The binder covers a largely helical face of the HPr-rel-A system PqqD family peptide chaperone from Betaproteobacteria, along with neighbouring strands and loops. The surface mixes aromatic and small nonpolar side chains with several acidic residues and an arginine.

Target sequence: MPIPPDLMPRRAADLEIRDVPEGFVVYDPARDRLHVLNGSATFVLECCDGATRVDELPALLAAAFRLDANPVAEVDACLERLMTEGLLVDAGASART

Starting design, an antibody Fv: VH: EVQLVQSGAEVKKPGASVKVSCKASGYLFLLYIMYWVRQAPGQGLEWIGEINILYGRINFNEKFKSRATLTVDTSTSTAYLELSSLRSEDTAVYYCARFLKMEYWGQGTLVTVSS VL: DIQMTQSPSSLSASVGDRVTITCKASQNNIIFLAWFQQKPGKAPKGLIYSTSILQSGVPSRFSGSGSGTDFTLTISSLQPEDFATYYCQQLNIHPLTFGQGTKVEIK

This is the structural model for those sequences.
Amino acid sequence: MPIPPDLMPRRAADLEIRDVPEGFVVYDPARDRLHVLNGSATFVLECCDGATRVDELPALLAAAFRLDANPVAEVDACLERLMTEGLLVDAGASART
Amino acid sequence: EVQLVQSGAEVKKPGASVKVSCKASGYLFLLYIMYWVRQAPGQGLEWIGEINILYGRINFNEKFKSRATLTVDTSTSTAYLELSSLRSEDTAVYYCARFLKMEYWGQGTLVTVSS
Amino acid sequence: DIQMTQSPSSLSASVGDRVTITCKASQNNIIFLAWFQQKPGKAPKGLIYSTSILQSGVPSRFSGSGSGTDFTLTISSLQPEDFATYYCQQLNIHPLTFGQGTKVEIK
């Protein structure tokens, strides 16, 4: 199912992010899991503050990495993965019920 | 809390160099491009260049490319702009800024170039 | 290089007036357009990002619109604190460029 364009995901609580060579490590204390993310995935995670619509993210990524096209498919795949891993949650949204 | 704190005002003679620092705190320093903008007295904003810290990529406005150097010290989360061969028209306030949806600007560093 | 041309360069208006500032790009490949406010002696302050999205804490009298090469900042009811210079900026095409600025004076 496609992610709703007006969804406003939020980072899971208490994530600990630190930089490592060529990427970032995210520790999720609630699930006791460690994730390795690249720069674009970490940027998407940082943008998702519960007040940023999914349809804003491609332009934000294009600006951040100086892209000449909106990376809609890349963002969609990134969001699906981050939500599946529990790093992003559907904060403040109860529209599915 | 995101903060960008710049070094203090500088007075230089023509032909000298200046190095402005920008210390970042409250965010993942490597994740975000740091860019530099200047504003001469009574004039508009002018982009100088930027550094993609994660990948080490630097881009300049061609106007500054031969005279400007951008560096970072990741251990102190500090970015630097160095401008050489200064002229009186380089008198300006120099700003560092971090791009994301919310823009954060340093407080500015006045560089005065006079004989 | 993409040139960003603002109109007008300056204007005077009364409190309560609707003010419109335009920003025209020399090419239509802009993905990300931002608007900034700058008061004398201060660093620029973000108002609008991604053409039309208000920065947090910015009054709702500010709005942005546009596409392609034509972008607009609107102040629906000008207030005394809106005396400032306004800039547009494109952020996805090197070199990054600002409009030349629009000075808004309140009569």

Numbering is sequential along each chain and follows no antibody scheme. Binder residues are marked heavy or light, and all others belong to the target. Every structure and change in binding here comes from a computational model judging predicted interfaces, and none is measured. Each trial makes one replacement in the incumbent, the best design so far, and is compared with it.

The first trial examines light N92Y in CDR-L3, where the asparagine hydrogen-bonds to the backbone of Leu67. Predicted binding is diminished by it. The tyrosine only grazes Leu67 and Asp68. Light His94 gains a hydrogen bond to Arg66, but heavy Tyr32 loses its bond to Glu46, and light Ile31 leaves Ala59 and Ala62. The ring may be too bulky to fit without shifting the binder.

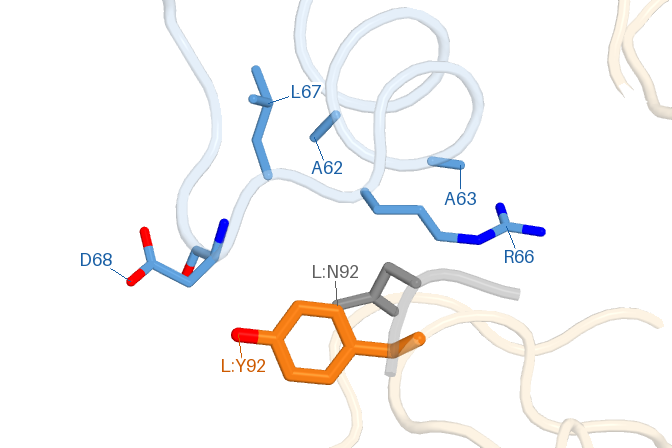
Light N92Y near Ala62, Arg66 and Leu67, with the old side chain gray, the new one orange and target residues blue. Here and below, any dashes link polar atoms that lie close in one sampled model; the discussion ignores those that don't recur across predictions.

Heavy Leu30, in CDR-H1, rests against Asp19. Here is the prediction for heavy L30K: binding is up. The lysine keeps that contact, forms a salt bridge with Asp19 and hydrogen-bonds to the backbone of Val20. The likely benefit is that an acidic group now has a positive partner where it had only hydrocarbon. This design becomes the incumbent.

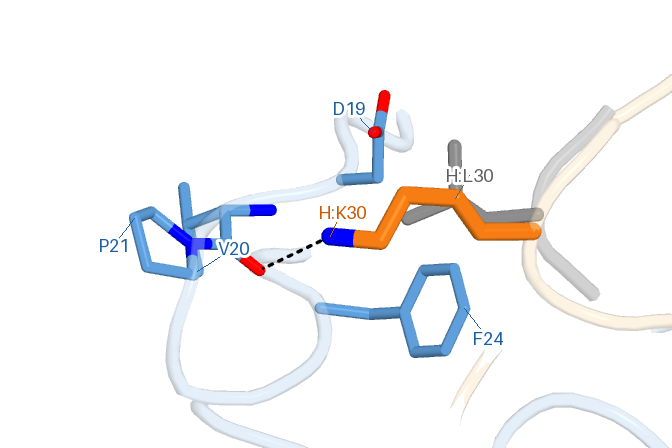
Heavy L30K with Asp19, Val20, Pro21 and Phe24.

Heavy E50P replaces a CDR-H2 glutamate that lies against Arg66 and forms a salt bridge with it. Compared with the incumbent, it produces far looser predicted binding. The model cannot place this variant with confidence, so any explanation is tentative. Proline removes the countercharge to Arg66 and may also distort the backbone. Heavy Glu50 stays.

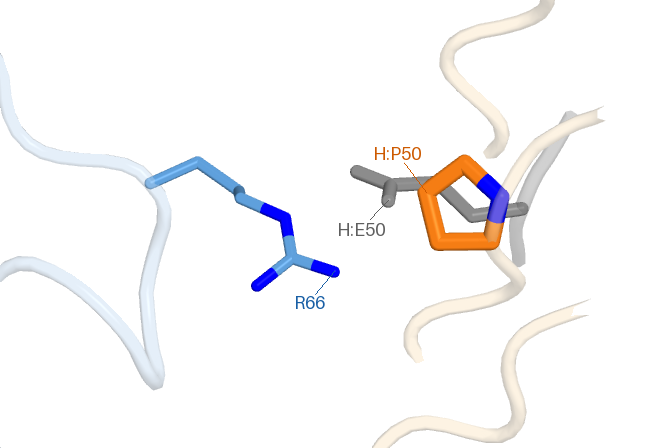
Heavy E50P laid onto the earlier design's pose, beside Arg66.

Heavy I58K alters a CDR-H2 residue that has no lasting contact with the target. The variant's affinity is estimated to be close to the incumbent's. The lysine finds no steady partner either, so its charge probably has little to act on, and the isoleucine is kept.

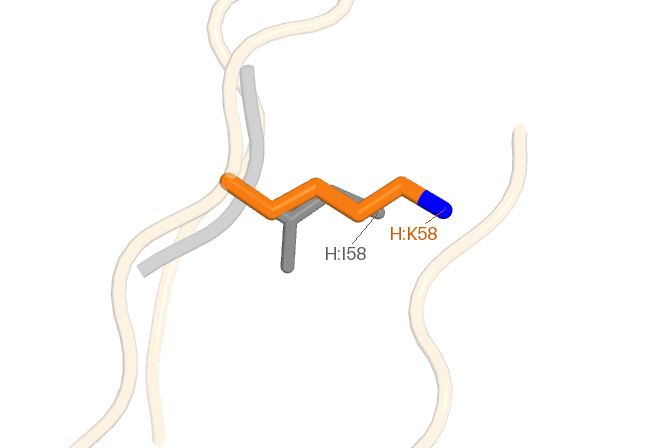
Heavy I58K, with no target residue near enough to draw.

Light N92M returns to the asparagine that, in this incumbent, touches Ala62 and bonds to the Leu67 backbone. In the computational screen, it is predicted to leave binding about unchanged. Methionine gives up the hydrogen bond and settles against Ala62 and Ala63. Its flexible chain may fit where the tyrosine ring does not, but it is not adopted.

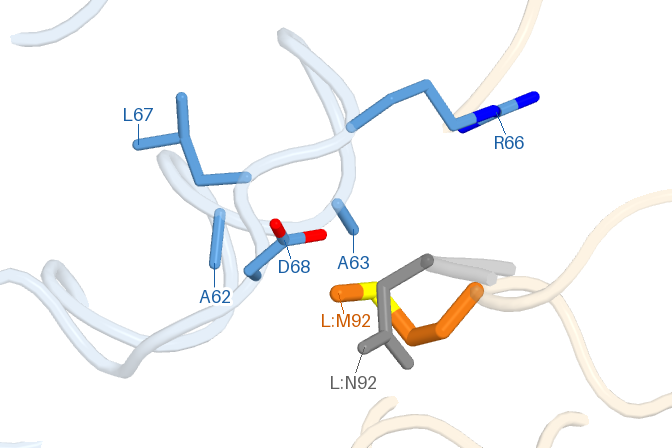
Light N92M with Ala62, Ala63 and Leu67.

Next comes heavy L28Y, at a CDR-H1 leucine lying against Ile17 and Glu46. Modelled binding is reduced by it. The tyrosine touches the same residues, so the contacts do not explain the loss, and the leucine remains.

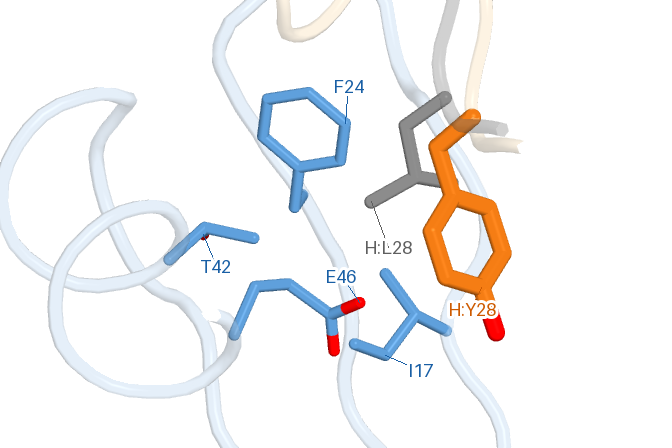
Heavy L28Y with Ile17, Phe24, Thr42 and Glu46.

Light N92S shortens the side chain that meets Ala62 and the Leu67 backbone. The computed call is that binding is flat. Serine makes no steady contact, while heavy Phe99 and heavy Leu100 change partners in CDR-H3. Since both serine and methionine forgo the hydrogen bond at no clear cost, the trouble with tyrosine is more plausibly its bulk. The incumbent stands.

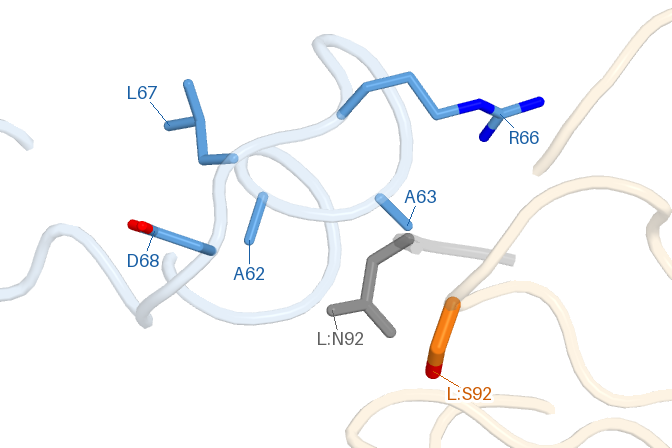
Light N92S with Ala62, Leu67 and Asp68.

Light Leu91, also in CDR-L3, hydrogen-bonds to Arg66 through its backbone. Set against the incumbent, light L91Y gives looser binding in the model. The tyrosine reaches Ala63, but the backbone bond disappears, as does the distant salt bridge between heavy Lys101 and Asp49. A large ring here may push the loop out of position and disturb the wider fit. The leucine is retained.

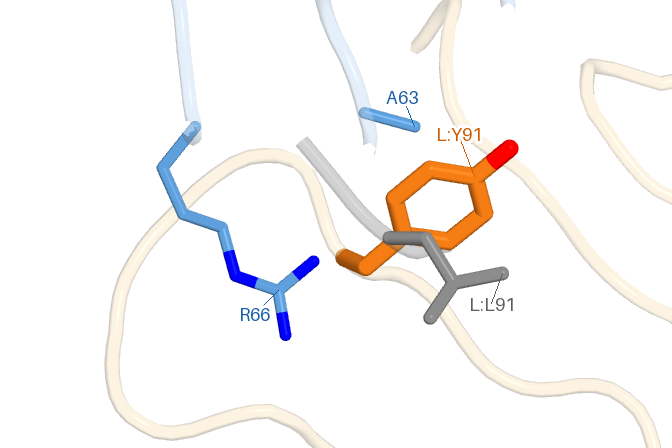
Light L91Y with Ala63 and Arg66.

Heavy L31N replaces the CDR-H1 leucine nestled among Phe24, Gly39, Thr42 and Phe43. This variant's affinity is estimated to be far lower than the incumbent's. Asparagine still touches Phe24 and Gly39 and adds a hydrogen bond to the Gly39 backbone, but it loses Thr42 and Phe43, and heavy Leu54 comes off Phe24. The new bond apparently cannot repay the loss of nonpolar packing between the aromatic rings, and the replacement is dropped.

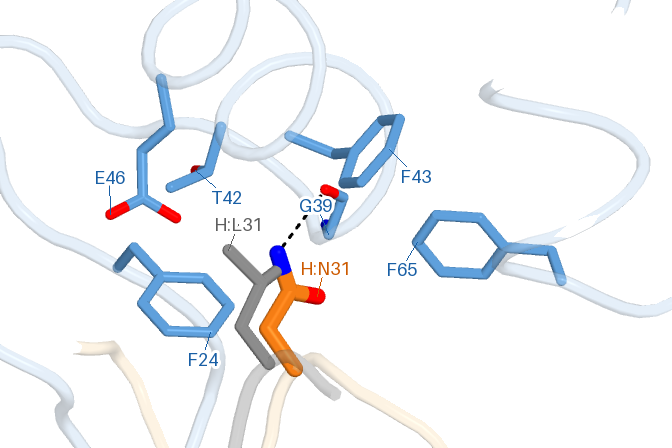
Heavy L31N with Phe24, Gly39, Thr42 and Phe43.

Heavy Asn52, in CDR-H2, makes no consistent contact with the target. The screen predicts that heavy N52L strengthens binding. The leucine lies against Phe65 and Arg66, and heavy Phe99 moves from Leu60 to Arg66. Heavy Leu100 loses Phe43, and heavy Glu50 packs less against Arg66 while keeping its salt bridge. The gain probably comes from covering the phenylalanine ring and the hydrocarbon stem of the arginine. The new incumbent carries both heavy L30K and heavy N52L.

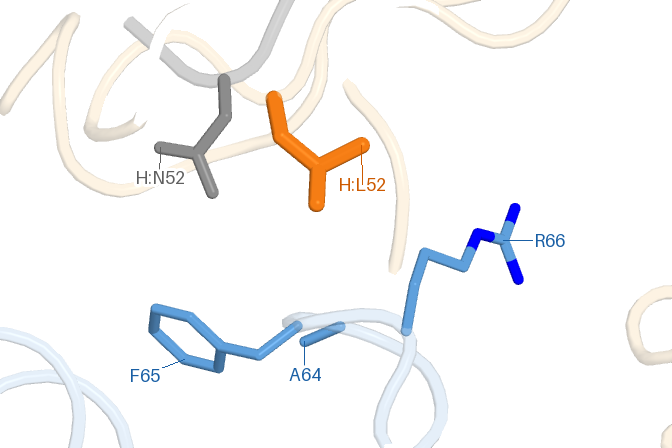
Heavy N52L with Ala64, Phe65 and Arg66.

The following trial examines light I30V, at a CDR-L1 isoleucine without a steady target contact. Predicted binding is essentially unaffected. Valine also stays clear of the target, so trimming a carbon presumably changes little at the interface. It is not carried forward.

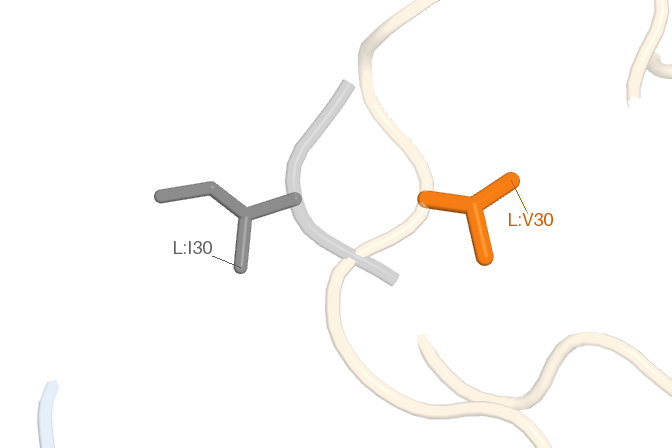
Light I30V, with the old binder laid onto the new pose and no target residue within drawing range.

Heavy Ile33, in CDR-H1, sits against Ala64 and Arg66. For heavy I33F, the prediction is that binding is sharply down. Phenylalanine keeps those contacts and adds Phe65, yet heavy Lys30 loses its salt bridge with Asp19 and heavy Leu31 loses Glu46. The ring seems to overfill the space and displace the rest of the loop, which shows how touching more of the target can mean a poorer fit. The isoleucine stays.

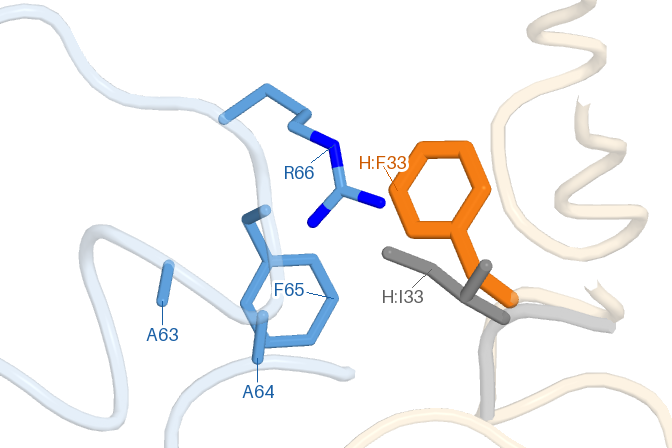
Heavy I33F with Ala63, Ala64, Phe65 and Arg66.

Light F32W enlarges a CDR-L1 ring that rests on Ala59 and Ala63. Relative to the incumbent, it yields roughly equivalent computed binding. Tryptophan keeps both alanines and extends to Leu60. This helix surface appears to have room for a larger ring without rewarding it, and the phenylalanine is kept.

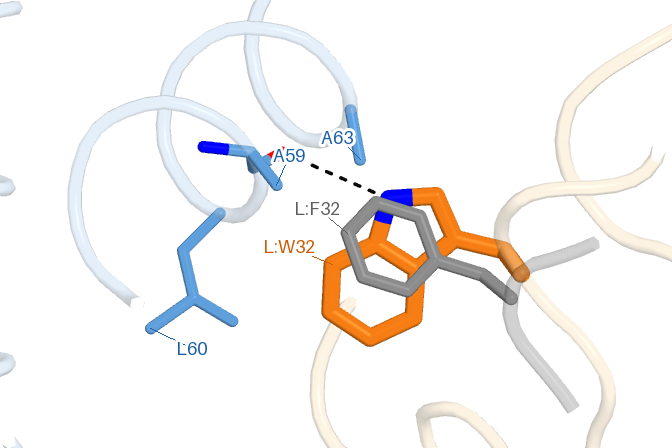
Light F32W with Ala59, Leu60 and Ala63.

Heavy I33P revisits the isoleucine that touches Ala64 and Arg66. The variant's estimated affinity is lower than the incumbent's. Proline holds Ala64 but no longer reaches Arg66, and the neighbouring heavy Tyr32 loses its hydrogen bond to Glu46. New contacts from heavy Leu54 and light Tyr49 evidently do not compensate. Taken with the phenylalanine result, this suggests that the size and shape of isoleucine help keep CDR-H1 seated, and it remains in place.

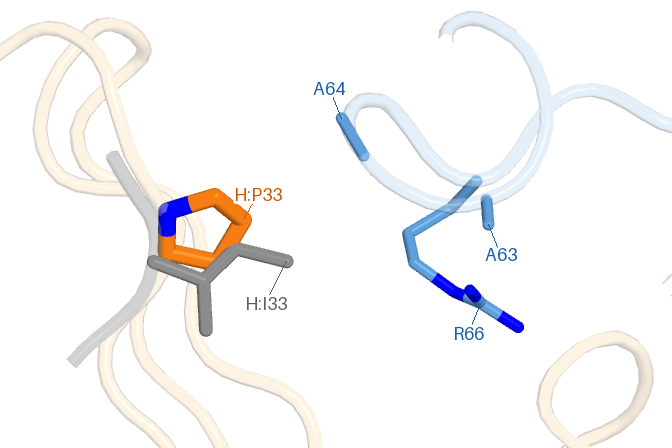
Heavy I33P with Ala63, Ala64 and Arg66.

Light L91V shortens the leucine whose backbone bonds to Arg66. The screen predicts little change in binding. Valine preserves that bond, which tyrosine does not, so the position probably needs only a side chain that leaves the backbone undisturbed. The incumbent is unchanged.

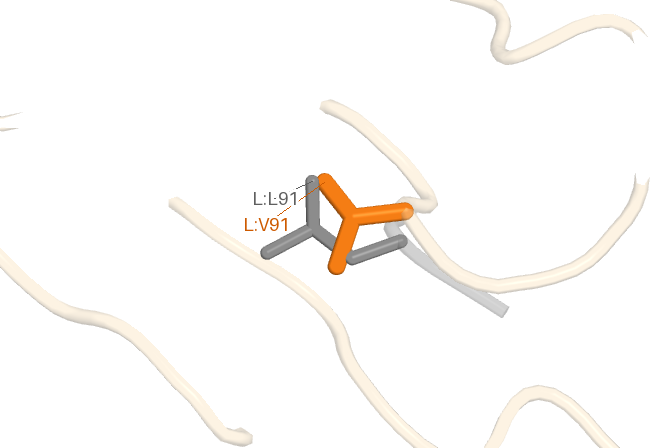
Light L91V, with no target residue close enough to show.

Heavy L31K is examined next, at the leucine now contacting Phe24, Gly39, Thr42, Phe43 and Glu46. Predicted binding is greatly diminished by it. No reliable bound arrangement emerges, leaving the new contacts unknown. Although Glu46 is nearby, a charge probably suits this largely nonpolar site poorly, as the polar asparagine does. The leucine is kept.

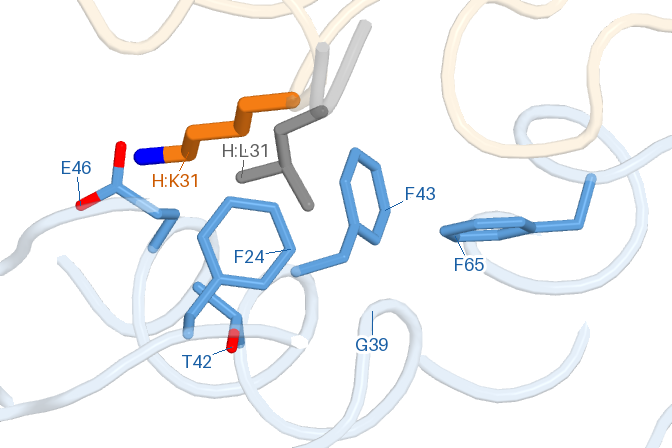
Heavy L31K laid onto the earlier design's pose, among Phe24, Thr42, Phe43 and Glu46.

Light F32I removes the aromatic ring lying on Ala59 and Ala63. The modelled result is that binding is about level. Isoleucine touches the same alanines, suggesting that nonpolar cover is enough here and a ring is optional. It is not adopted.

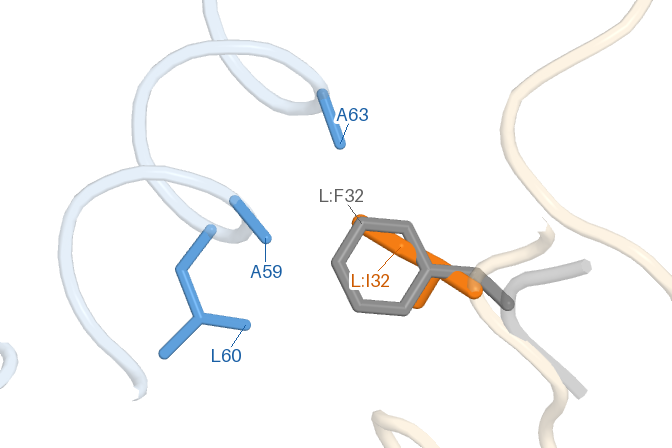
Light F32I with Ala59, Leu60 and Ala63.

The best design overall is the starting Fv with heavy L30K and heavy N52L. It is predicted to bind far better than the start, and its interface is modelled with confidence.

Final design: VH: EVQLVQSGAEVKKPGASVKVSCKASGYLFKLYIMYWVRQAPGQGLEWIGEILILYGRINFNEKFKSRATLTVDTSTSTAYLELSSLRSEDTAVYYCARFLKMEYWGQGTLVTVSS VL: DIQMTQSPSSLSASVGDRVTITCKASQNNIIFLAWFQQKPGKAPKGLIYSTSILQSGVPSRFSGSGSGTDFTLTISSLQPEDFATYYCQQLNIHPLTFGQGTKVEIK

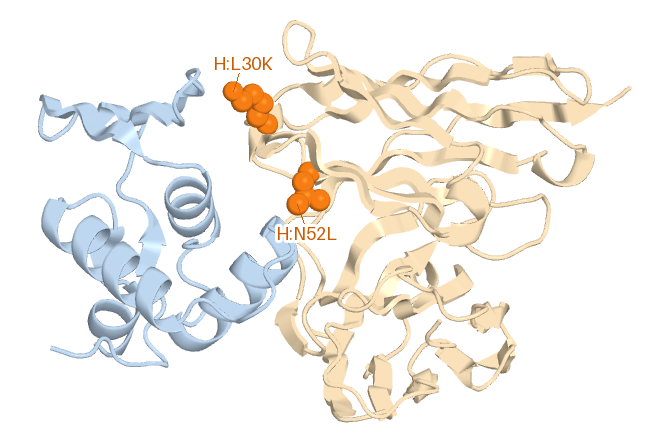
The final complex, with the target pale blue, the binder pale orange and the side chains that differ from the start as orange spheres.

For this target, the predictions favor an interface carried mainly by the heavy chain. They favor leucine at heavy 31, between Phe24 and Phe43, and lysine at heavy 30 to pair with Asp19. Around Arg66, they favor glutamate at heavy 50 for the charge, isoleucine at heavy 33 and leucine at heavy 52 for nonpolar packing, and an intact backbone hydrogen bond from light 91. Heavy Tyr32 with Glu46, and heavy Lys101 with Asp49 and Thr52, also contribute to the final model, though neither binder residue is tested directly.

There is latitude at light 32 among the hydrophobic residues tried, at light 91 and 92 for the non-aromatic ones, and at heavy 58 and light 30, which lack steady contacts. The predictions argue against polar or charged side chains at heavy 31, proline at heavy 33 or 50, and bulky aromatic rings at heavy 28, heavy 33, light 91 or light 92. They favor matching the local charge or nonpolar surface in ways that leave the key anchors in place.